# Mutating a minibinder against an archaeal response regulatory domain

The site on this target, a response regulatory domain-containing protein from Archaea, poses a problem of mixed chemistry. Aliphatic side chains from helix and strand lie beside polar groups, and a binder has to cover the greasy surface while leaving each polar group either a partner or access to water.

Target sequence: MIADDSDAIRMVLKDILIIGKHEFVAEASNGLETFEQFKKTNPDIVLLDVAMPKKDGLTVLKEIITHTDQMPKVIMITASDNQVTMRECIRIGASSIYPQAI

Starting minibinder, 84 residues: SLIEREVNKKARGARNMEDVERIIRDVLKKYLKSMTSFEQIDLMYKLPVILAGKMQPLLSEKEMREFHKELLRILGKTVGEVLS

A model of the two together, with the target as the first chain:
């Protein structure tokens, strides 16, 4: 699943997933849609932007861990301007967190 | 990890986009097919971050913005080449 508010970034990531023969099950452009799509599709890997409208990625990460006993692999993308947020994401159970490279 | 160490070592000598593209191609050719799905996807984020960090002291702010755009293009192209 890809949750990012940038249409261009989602398009490129979808292409990379298709080329790598990964199953693409969902996308979302805001935090509220992200959790709804997560519940519907139960993805194994979630690409999650921290800065999203309606609900941020940290709040979504907390909802995912509360909702399921089997935590998915979550890769977080952040603007890297908040060390507290980064440490919190890892503490909650994110598999990786990266600053936005674009 | 061994992959991260190899990327950091190769990146020490990177001076331009030609060097960056070569490093991306070498790393992807060596490791991509043997990785799990998560590892492949994680590398797609990890590799640009490492390379951008190494190039930042060498480039102006304008050049760095162009560098980020080129990283994404090169990454998509190279994944297609290695896995096709």
């Amino acid at each position: 699943m890809i949750a990012d508010d940038s249409d261009a970034i989602r398009m490129v990531l979808k292409d990379i997933l298709i080329i790598g023969k990964h199953e693409f099950v969902a996308e979302a452009s805001n935090g509220l849609e992200t959790f709804e799509q997560f519940k519907k599709t139960n993805p194994d890997i979630v690409l999650l932007d921290v800065a999203m409208p309606k609900k941020d990625g940290l709040t979504v990460l907390k909802e995912i861990i509360t909702h399921t006993d089997q935590m998915p692999k979550v890769i977080m993308i952040t603007a890297s301007d908040n060390q507290v947020t980064m440490r919190e994401c890892i503490r909650i159970g994110a598999s990786s967190i990266y600053p936005q490279a674009i | 990890s061994l992959i991260e160490r190899e990327v950091n070592k190769k990146a020490r000598g990177a001076r331009n986009m030609e060097d960056v593209e070569r490093i991306i191609r070498d790393v992807l050719k060596k490791y991509l097919k043997s990785m799990t799905s998560f590892e492949q996807i994680d590398l797609m984020y990890k590799l640009p971050v490492i390379l951008a960090g190494k190039m930042q002291p060498l480039l102006s702010e304008k050049e760095m913005r162009e560098f980020h755009k080129e990283l994404l293009r090169i990454l998509g192209k190279t994944v297609g080449e290695v896995l096709s």

All structures and outcomes described here are computed predictions, and none is an experimental measurement.

In the starting design, binder helix 3 lies across the site, with F38, I41, Y45 and V49 among its contacting residues. Binder helix 4 adds H68, L72 and V79. Each round mutates the working design, meaning the best variant so far, and is compared with it. All mutations are in the binder.

## Round 1: K46M

With K46M, the binder likely ranks above the starting design. Both side chains rest against target Y98 from helix 3, but methionine does so without a charge, which may suit the aromatic ring better. Binder Y45 also gains a hydrogen bond to the backbone of target P99, and binder V49 reaches target A101. The mutation is carried forward.

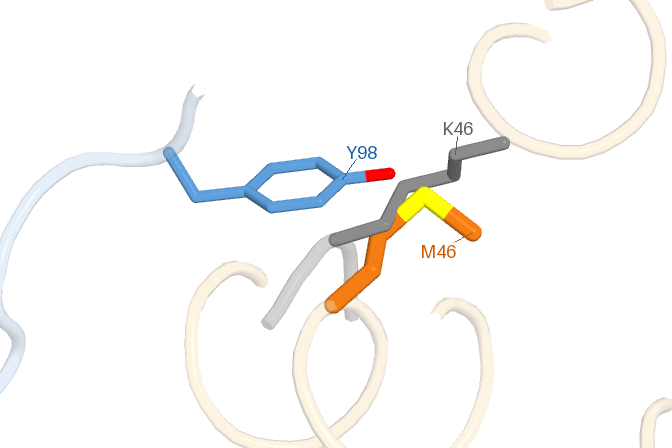
K46M beside target Y98, with the old side chain in gray, the new one in orange and the target in blue. The close-ups each come from a single predicted structure, whose polar contacts are dashed; only those that persist from model to model count as bonds in the text.

## Round 2: N8R

The N8R change is predicted to be neutral for binding. Neither asparagine nor arginine makes a lasting contact with the target from this helix 1 position, which is consistent with the unchanged ranking. The working design keeps N8.

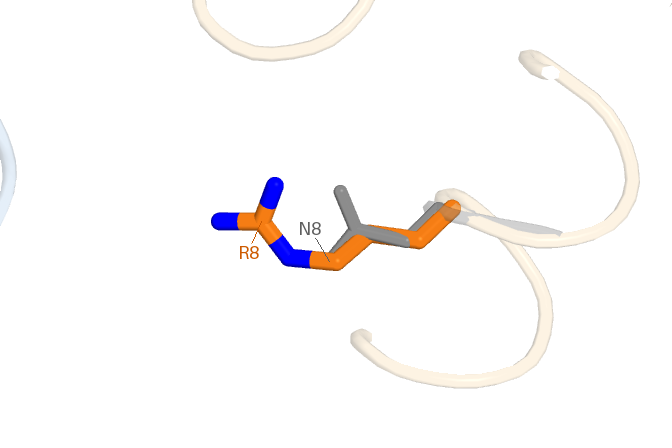
N8R, with no target residue near enough to be drawn.

## Round 3: V49W

It would seem that V49W leaves predicted affinity for the target lower. The helix 3 valine sits against target P99 and A101, whereas the tryptophan variant cannot be placed reliably. An indole may be too large for this space, although no contacts are available to confirm that. V49 stays.

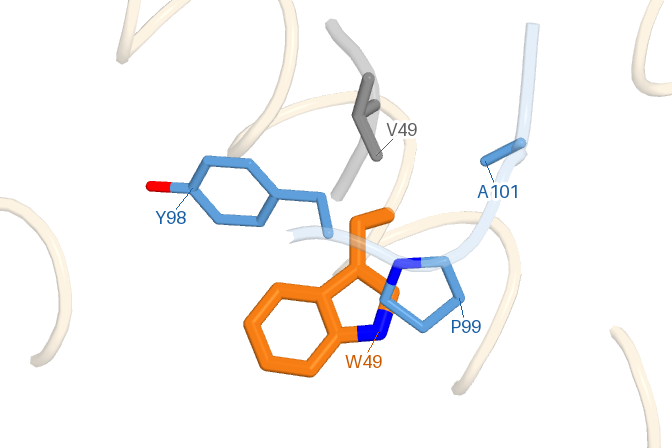
V49W with target Y98, P99 and A101.

## Round 4: F38Y

With F38Y, the binder likely ranks below the working design. F38, on helix 3, nestles among target I45, K73, I75 and S95, and the variant has no dependable bound arrangement. Tyrosine adds only a hydroxyl, so crowding or burial of that polar group is a plausible cause. F38 is retained.

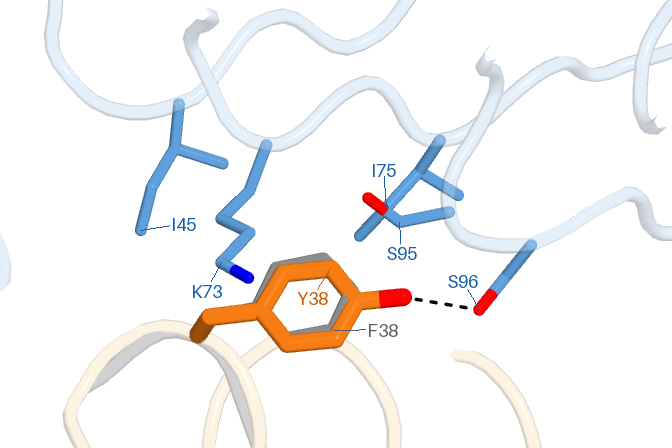
F38Y among target I45, K73, I75, S95 and S96.

## Round 5: P48F

The P48F change helps predicted binding. Proline has no stable target contact from helix 3, while phenylalanine reaches target V12 and A101. Binder L72 also gains target D15, though binder Q40 loses its hydrogen bond and packing with target H22, and binder M44 leaves target G20. Added nonpolar contact, perhaps with a more regular helix, appears to outweigh these losses. F48 joins the working design.

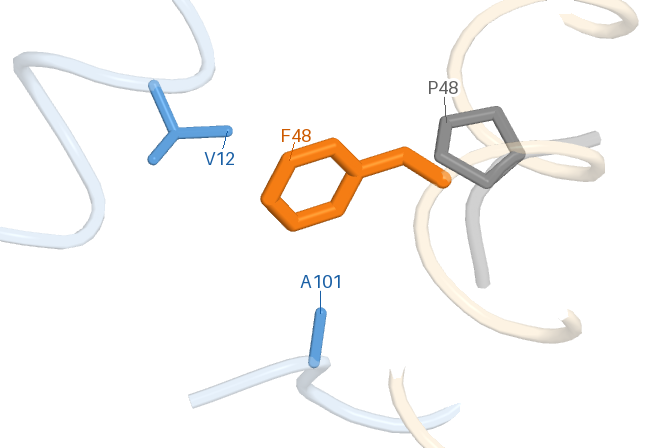
P48F with target V12 and A101.

## Round 6: G76I

G76I appears to leave modelled affinity far lower. The helix 4 glycine only grazes target I19, and the isoleucine variant yields no trustworthy complex. The lack of a side chain may let this helix approach the target closely, which a branched residue would obstruct. G76 is kept.

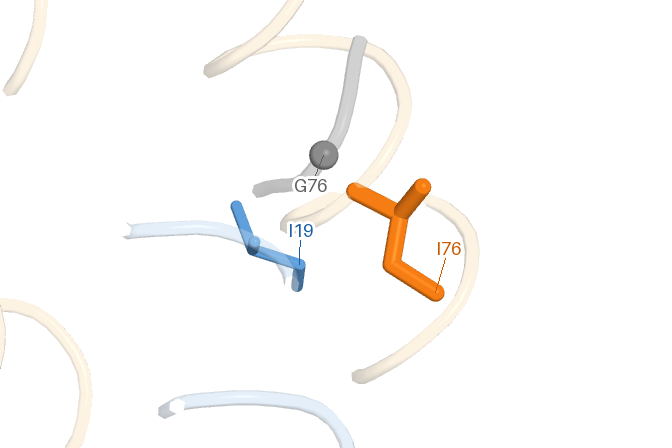
G76I next to target I19.

## Round 7: I41L

With I41L, the binder likely ranks far above the working design. Leucine preserves this helix 3 position's contacts with target L17, H22 and I45 and adds target I16. Binder F48 and L72 also gain I16 as binder Y45 loses it, and binder D42 meets target I75. The two residues are isomers, so shape is the probable explanation: branching farther from the backbone may fit the site and the helix better. L41 is adopted.

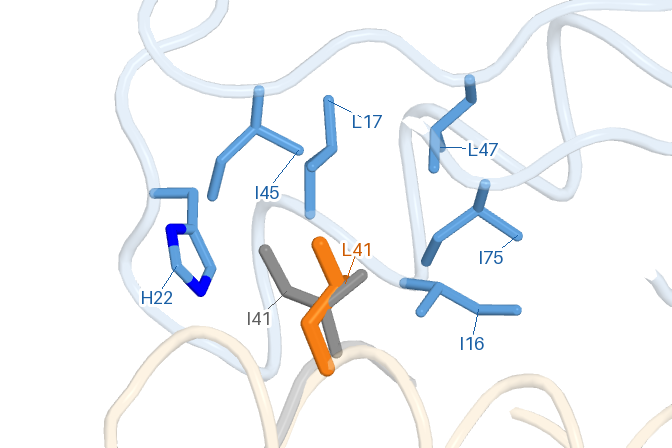
I41L among target I16, L17, H22, I45, L47 and I75.

## Round 8: S37L and Y45V

Together, S37L and Y45V are predicted to help binding. Both lie on helix 3, where position 37 keeps its backbone hydrogen bond to target H22. Binder Y45 touches target L13, I77, Y98 and A101 and hydrogen bonds to the P99 backbone, whereas the smaller valine lies against L47 and I75 in the target's strands.

Other contacts shift as well. Binder E4 gains target Y98, binder L41 gains target I75, binder F48 trades target A101 for I9, and binder V49 loses target P99 and A101. The helix may settle differently without the bulky ring, but this round cannot separate the mutations. Both are carried forward.

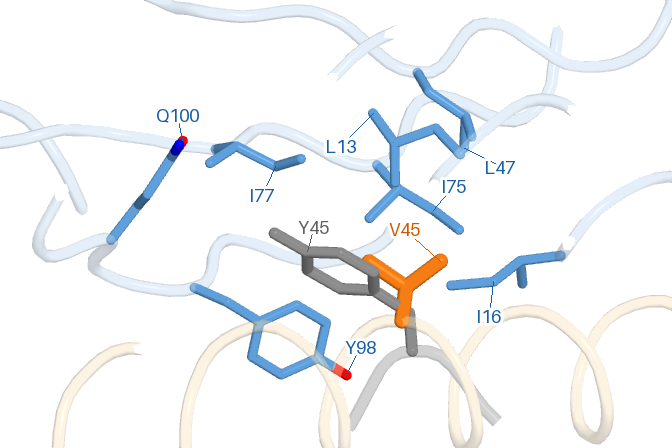
Y45V with target L13, I16, L47, I75, I77, Y98 and Q100.

## Round 9: L41P

It would seem that L41P leaves computed affinity far lower. Leucine touches target I16, L17, H22, I45 and I75, and proline retains only H22. Binder F38 loses target I75 and S95, and binder D42 loses its hydrogen bond to target Y98. New contacts, including a salt bridge from D42 to target K73, do not compensate. Proline probably both vacates a hydrophobic space and distorts helix 3. L41 remains.

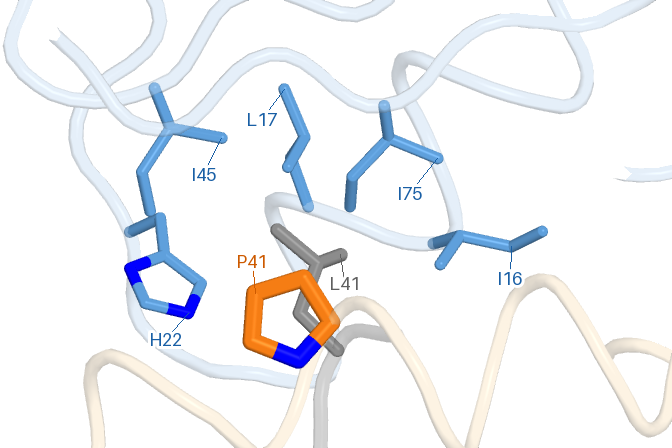
L41P with target I16, L17, H22, I45 and I75.

## Round 10: N8R

With N8R, the binder now likely ranks above the working design. Asparagine still has no steady partner, but arginine lies against target P99 and hydrogen bonds to its backbone. The same mutation is neutral in round 2, so the intervening changes may have brought this target loop within reach of the long side chain. R8 is kept.

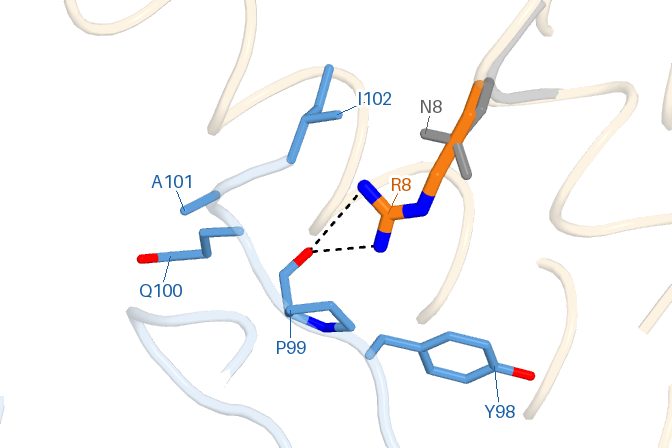
N8R beside target Y98, P99, Q100, A101 and I102.

## Round 11: L72M

The L72M change is neutral for predicted binding. On helix 4, methionine keeps leucine's contacts with target V12 and D15 and adds target I16, which binder L75 loses. One nonpolar side chain may simply be taking over from another. The working design retains L72.

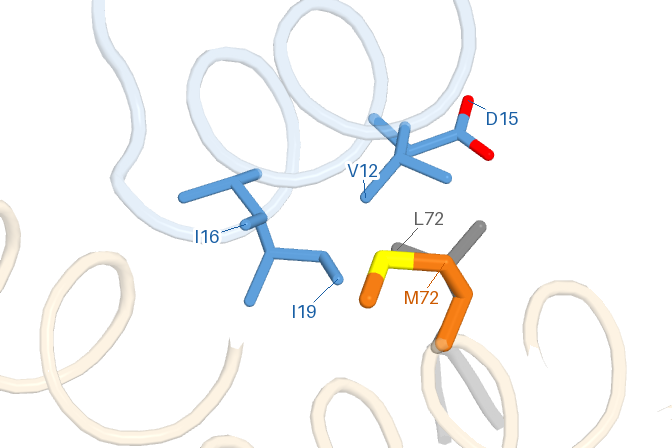
L72M with target V12, D15, I16 and I19.

## Round 12: L37N

L37N seems to leave expected affinity where it was. Leucine's packing against target H22 disappears, but the backbone hydrogen bond to that residue persists. Serine, leucine and asparagine all support this bond, which suggests that the side chain matters little here. L37 stays.

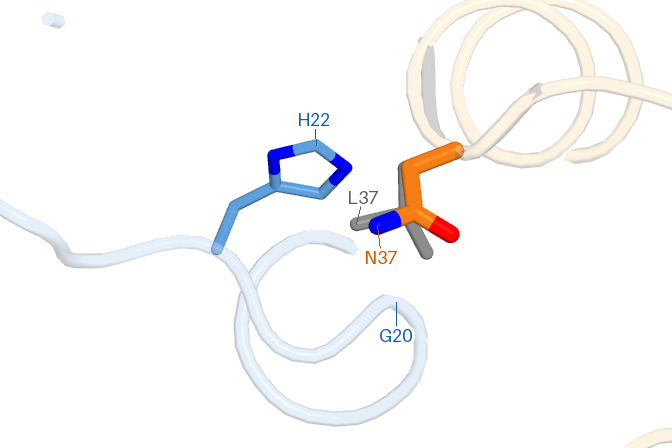
L37N near target G20 and H22.

## Round 13: D42K and M46L

With D42K and M46L, the binder likely ranks below the working design. On helix 3, aspartate hydrogen bonds to target S96 and Y98 and touches target I75 and Y98, while lysine keeps only I75. Leucine at position 46 meets target Y98 as methionine does. Binder V45 gains Y98, but binder E4, R8 and L41 lose packing with target Y98, P99 and I16, respectively. The lost hydrogen bonds are a plausible cause, though M46L may contribute. Neither mutation is kept.

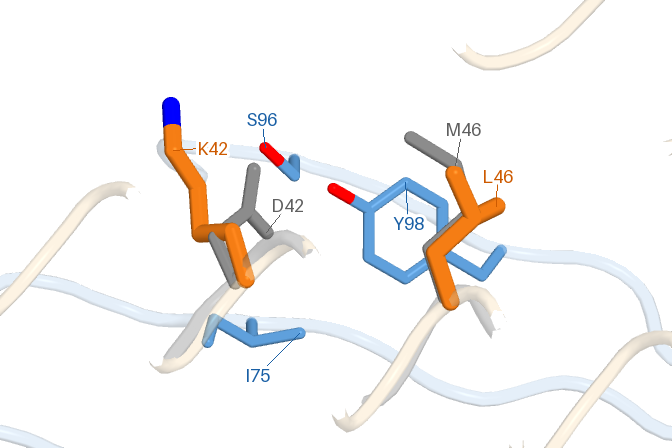
D42K and M46L with target I75, S96 and Y98.

## Round 14: F48Y

The F48Y change is modelled as neutral for binding. Tyrosine holds target V12, L13 and I16 but gives up target I9. Elsewhere, binder R8 gains a hydrogen bond to the backbone of target A101, and binder K54 touches target I102. Either aromatic ring appears able to cover this nonpolar patch. F48 remains.

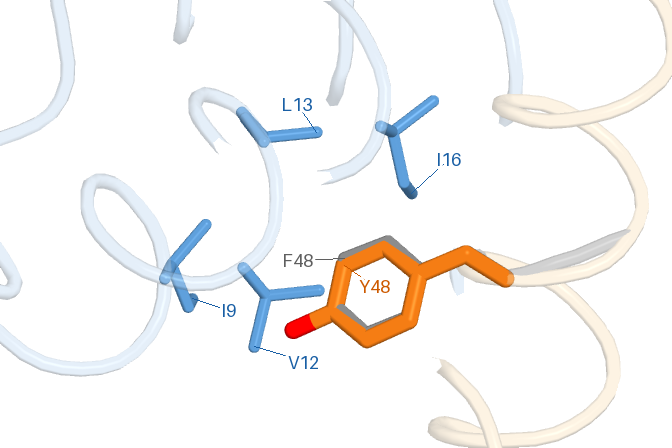
F48Y against target I9, V12, L13 and I16.

## Round 15: K29E and D42L

It would seem that K29E and D42L leave predicted affinity far lower. Position 29, on helix 2, has no persistent target contact with either residue. Leucine at 42 still touches target I75 and Y98 but cannot form aspartate's hydrogen bonds. Binder R8 also loses packing with target P99, and binder V45 with target L47 and I75. As in round 13, the missing carboxylate is suspect, although an indirect effect of the charge reversal at 29 cannot be excluded. Both mutations are dropped.

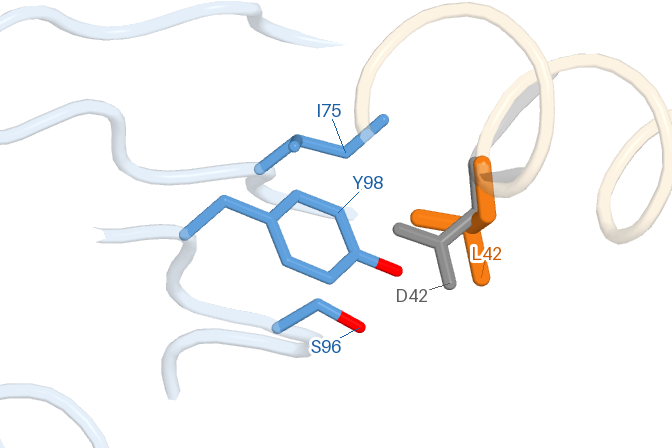
D42L with target I75, S96 and Y98.

## Round 16: L75R

With L75R, the binder likely ranks far below the working design. The helix 4 leucine rests on target I16, which arginine only brushes, and binder M44 loses target I19. A long, charged side chain is probably a poor match for this aliphatic face of the target. L75 is retained.

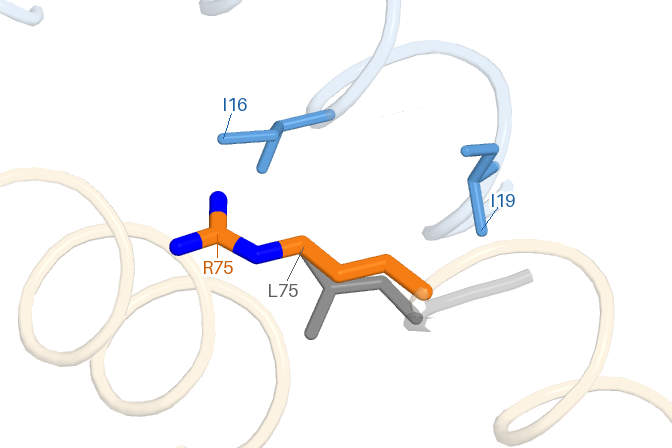
L75R beside target I16 and I19.

## Round 17: L75V

The L75V change is expected to be neutral for binding. Valine contacts target I19 in place of I16, and binder M44 again loses I19. Because that loss accompanies both valine and arginine, it is unlikely to explain round 16 alone, and keeping position 75 nonpolar seems more important. The working design is unchanged.

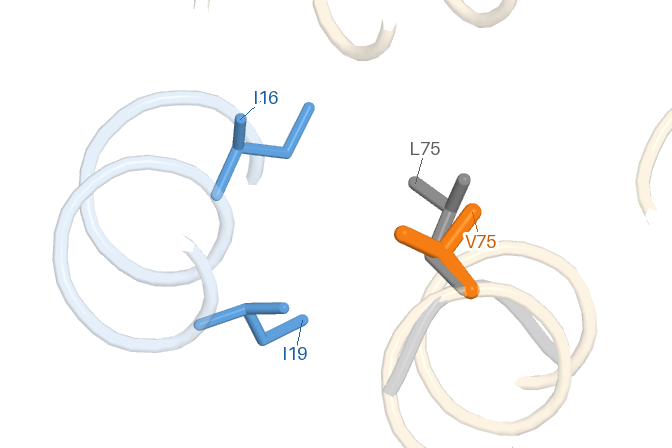
L75V beside target I16 and I19.

## The design with N8R, S37L, I41L, Y45V, K46M and P48F

The best design overall is the one formed in round 10. It ranks far above the start in predicted binding, and its interface is modelled with confidence.

Final sequence: SLIEREVRKKARGARNMEDVERIIRDVLKKYLKSMTLFEQLDLMVMLFVILAGKMQPLLSEKEMREFHKELLRILGKTVGEVLS

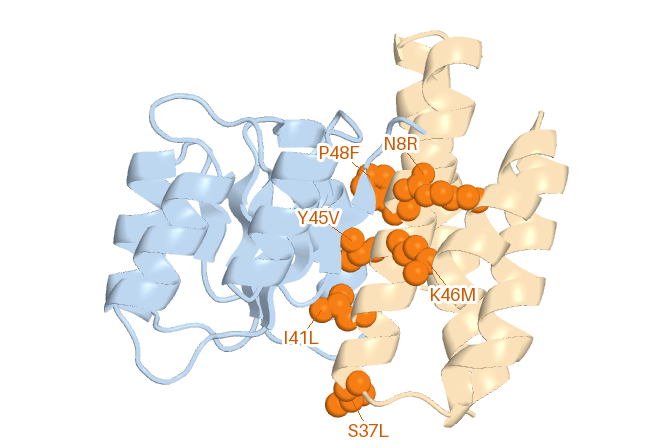
The final complex, with the target in pale blue, the binder in pale orange and side chains that differ from the start as orange spheres.

## What the target wants from a binder

The predictions favor a mostly nonpolar face on binder helix 3. Phenylalanine at 38 and leucine at 41 cover the region around target I45 and I75, and an aromatic ring at 48 covers target V12, L13 and I16. Methionine is preferred to lysine at 46, beside target Y98. Compact valines at 45 and 49 fit against the target's strands, although Y45V is tested only alongside S37L.

The favored polar residues have specific partners. Binder D42 hydrogen bonds to target S96 and Y98, and both variants that replace it rank lower, though each carries another mutation. Binder R8 helps in the setting where it reaches the backbone of target P99. On binder helix 4, leucine or methionine serves at 72 and leucine or valine at 75.

The predictions argue against proline at binder positions 41 and 48, arginine at 75, and added bulk in the form of tyrosine at 38, tryptophan at 49 or isoleucine in place of glycine at 76.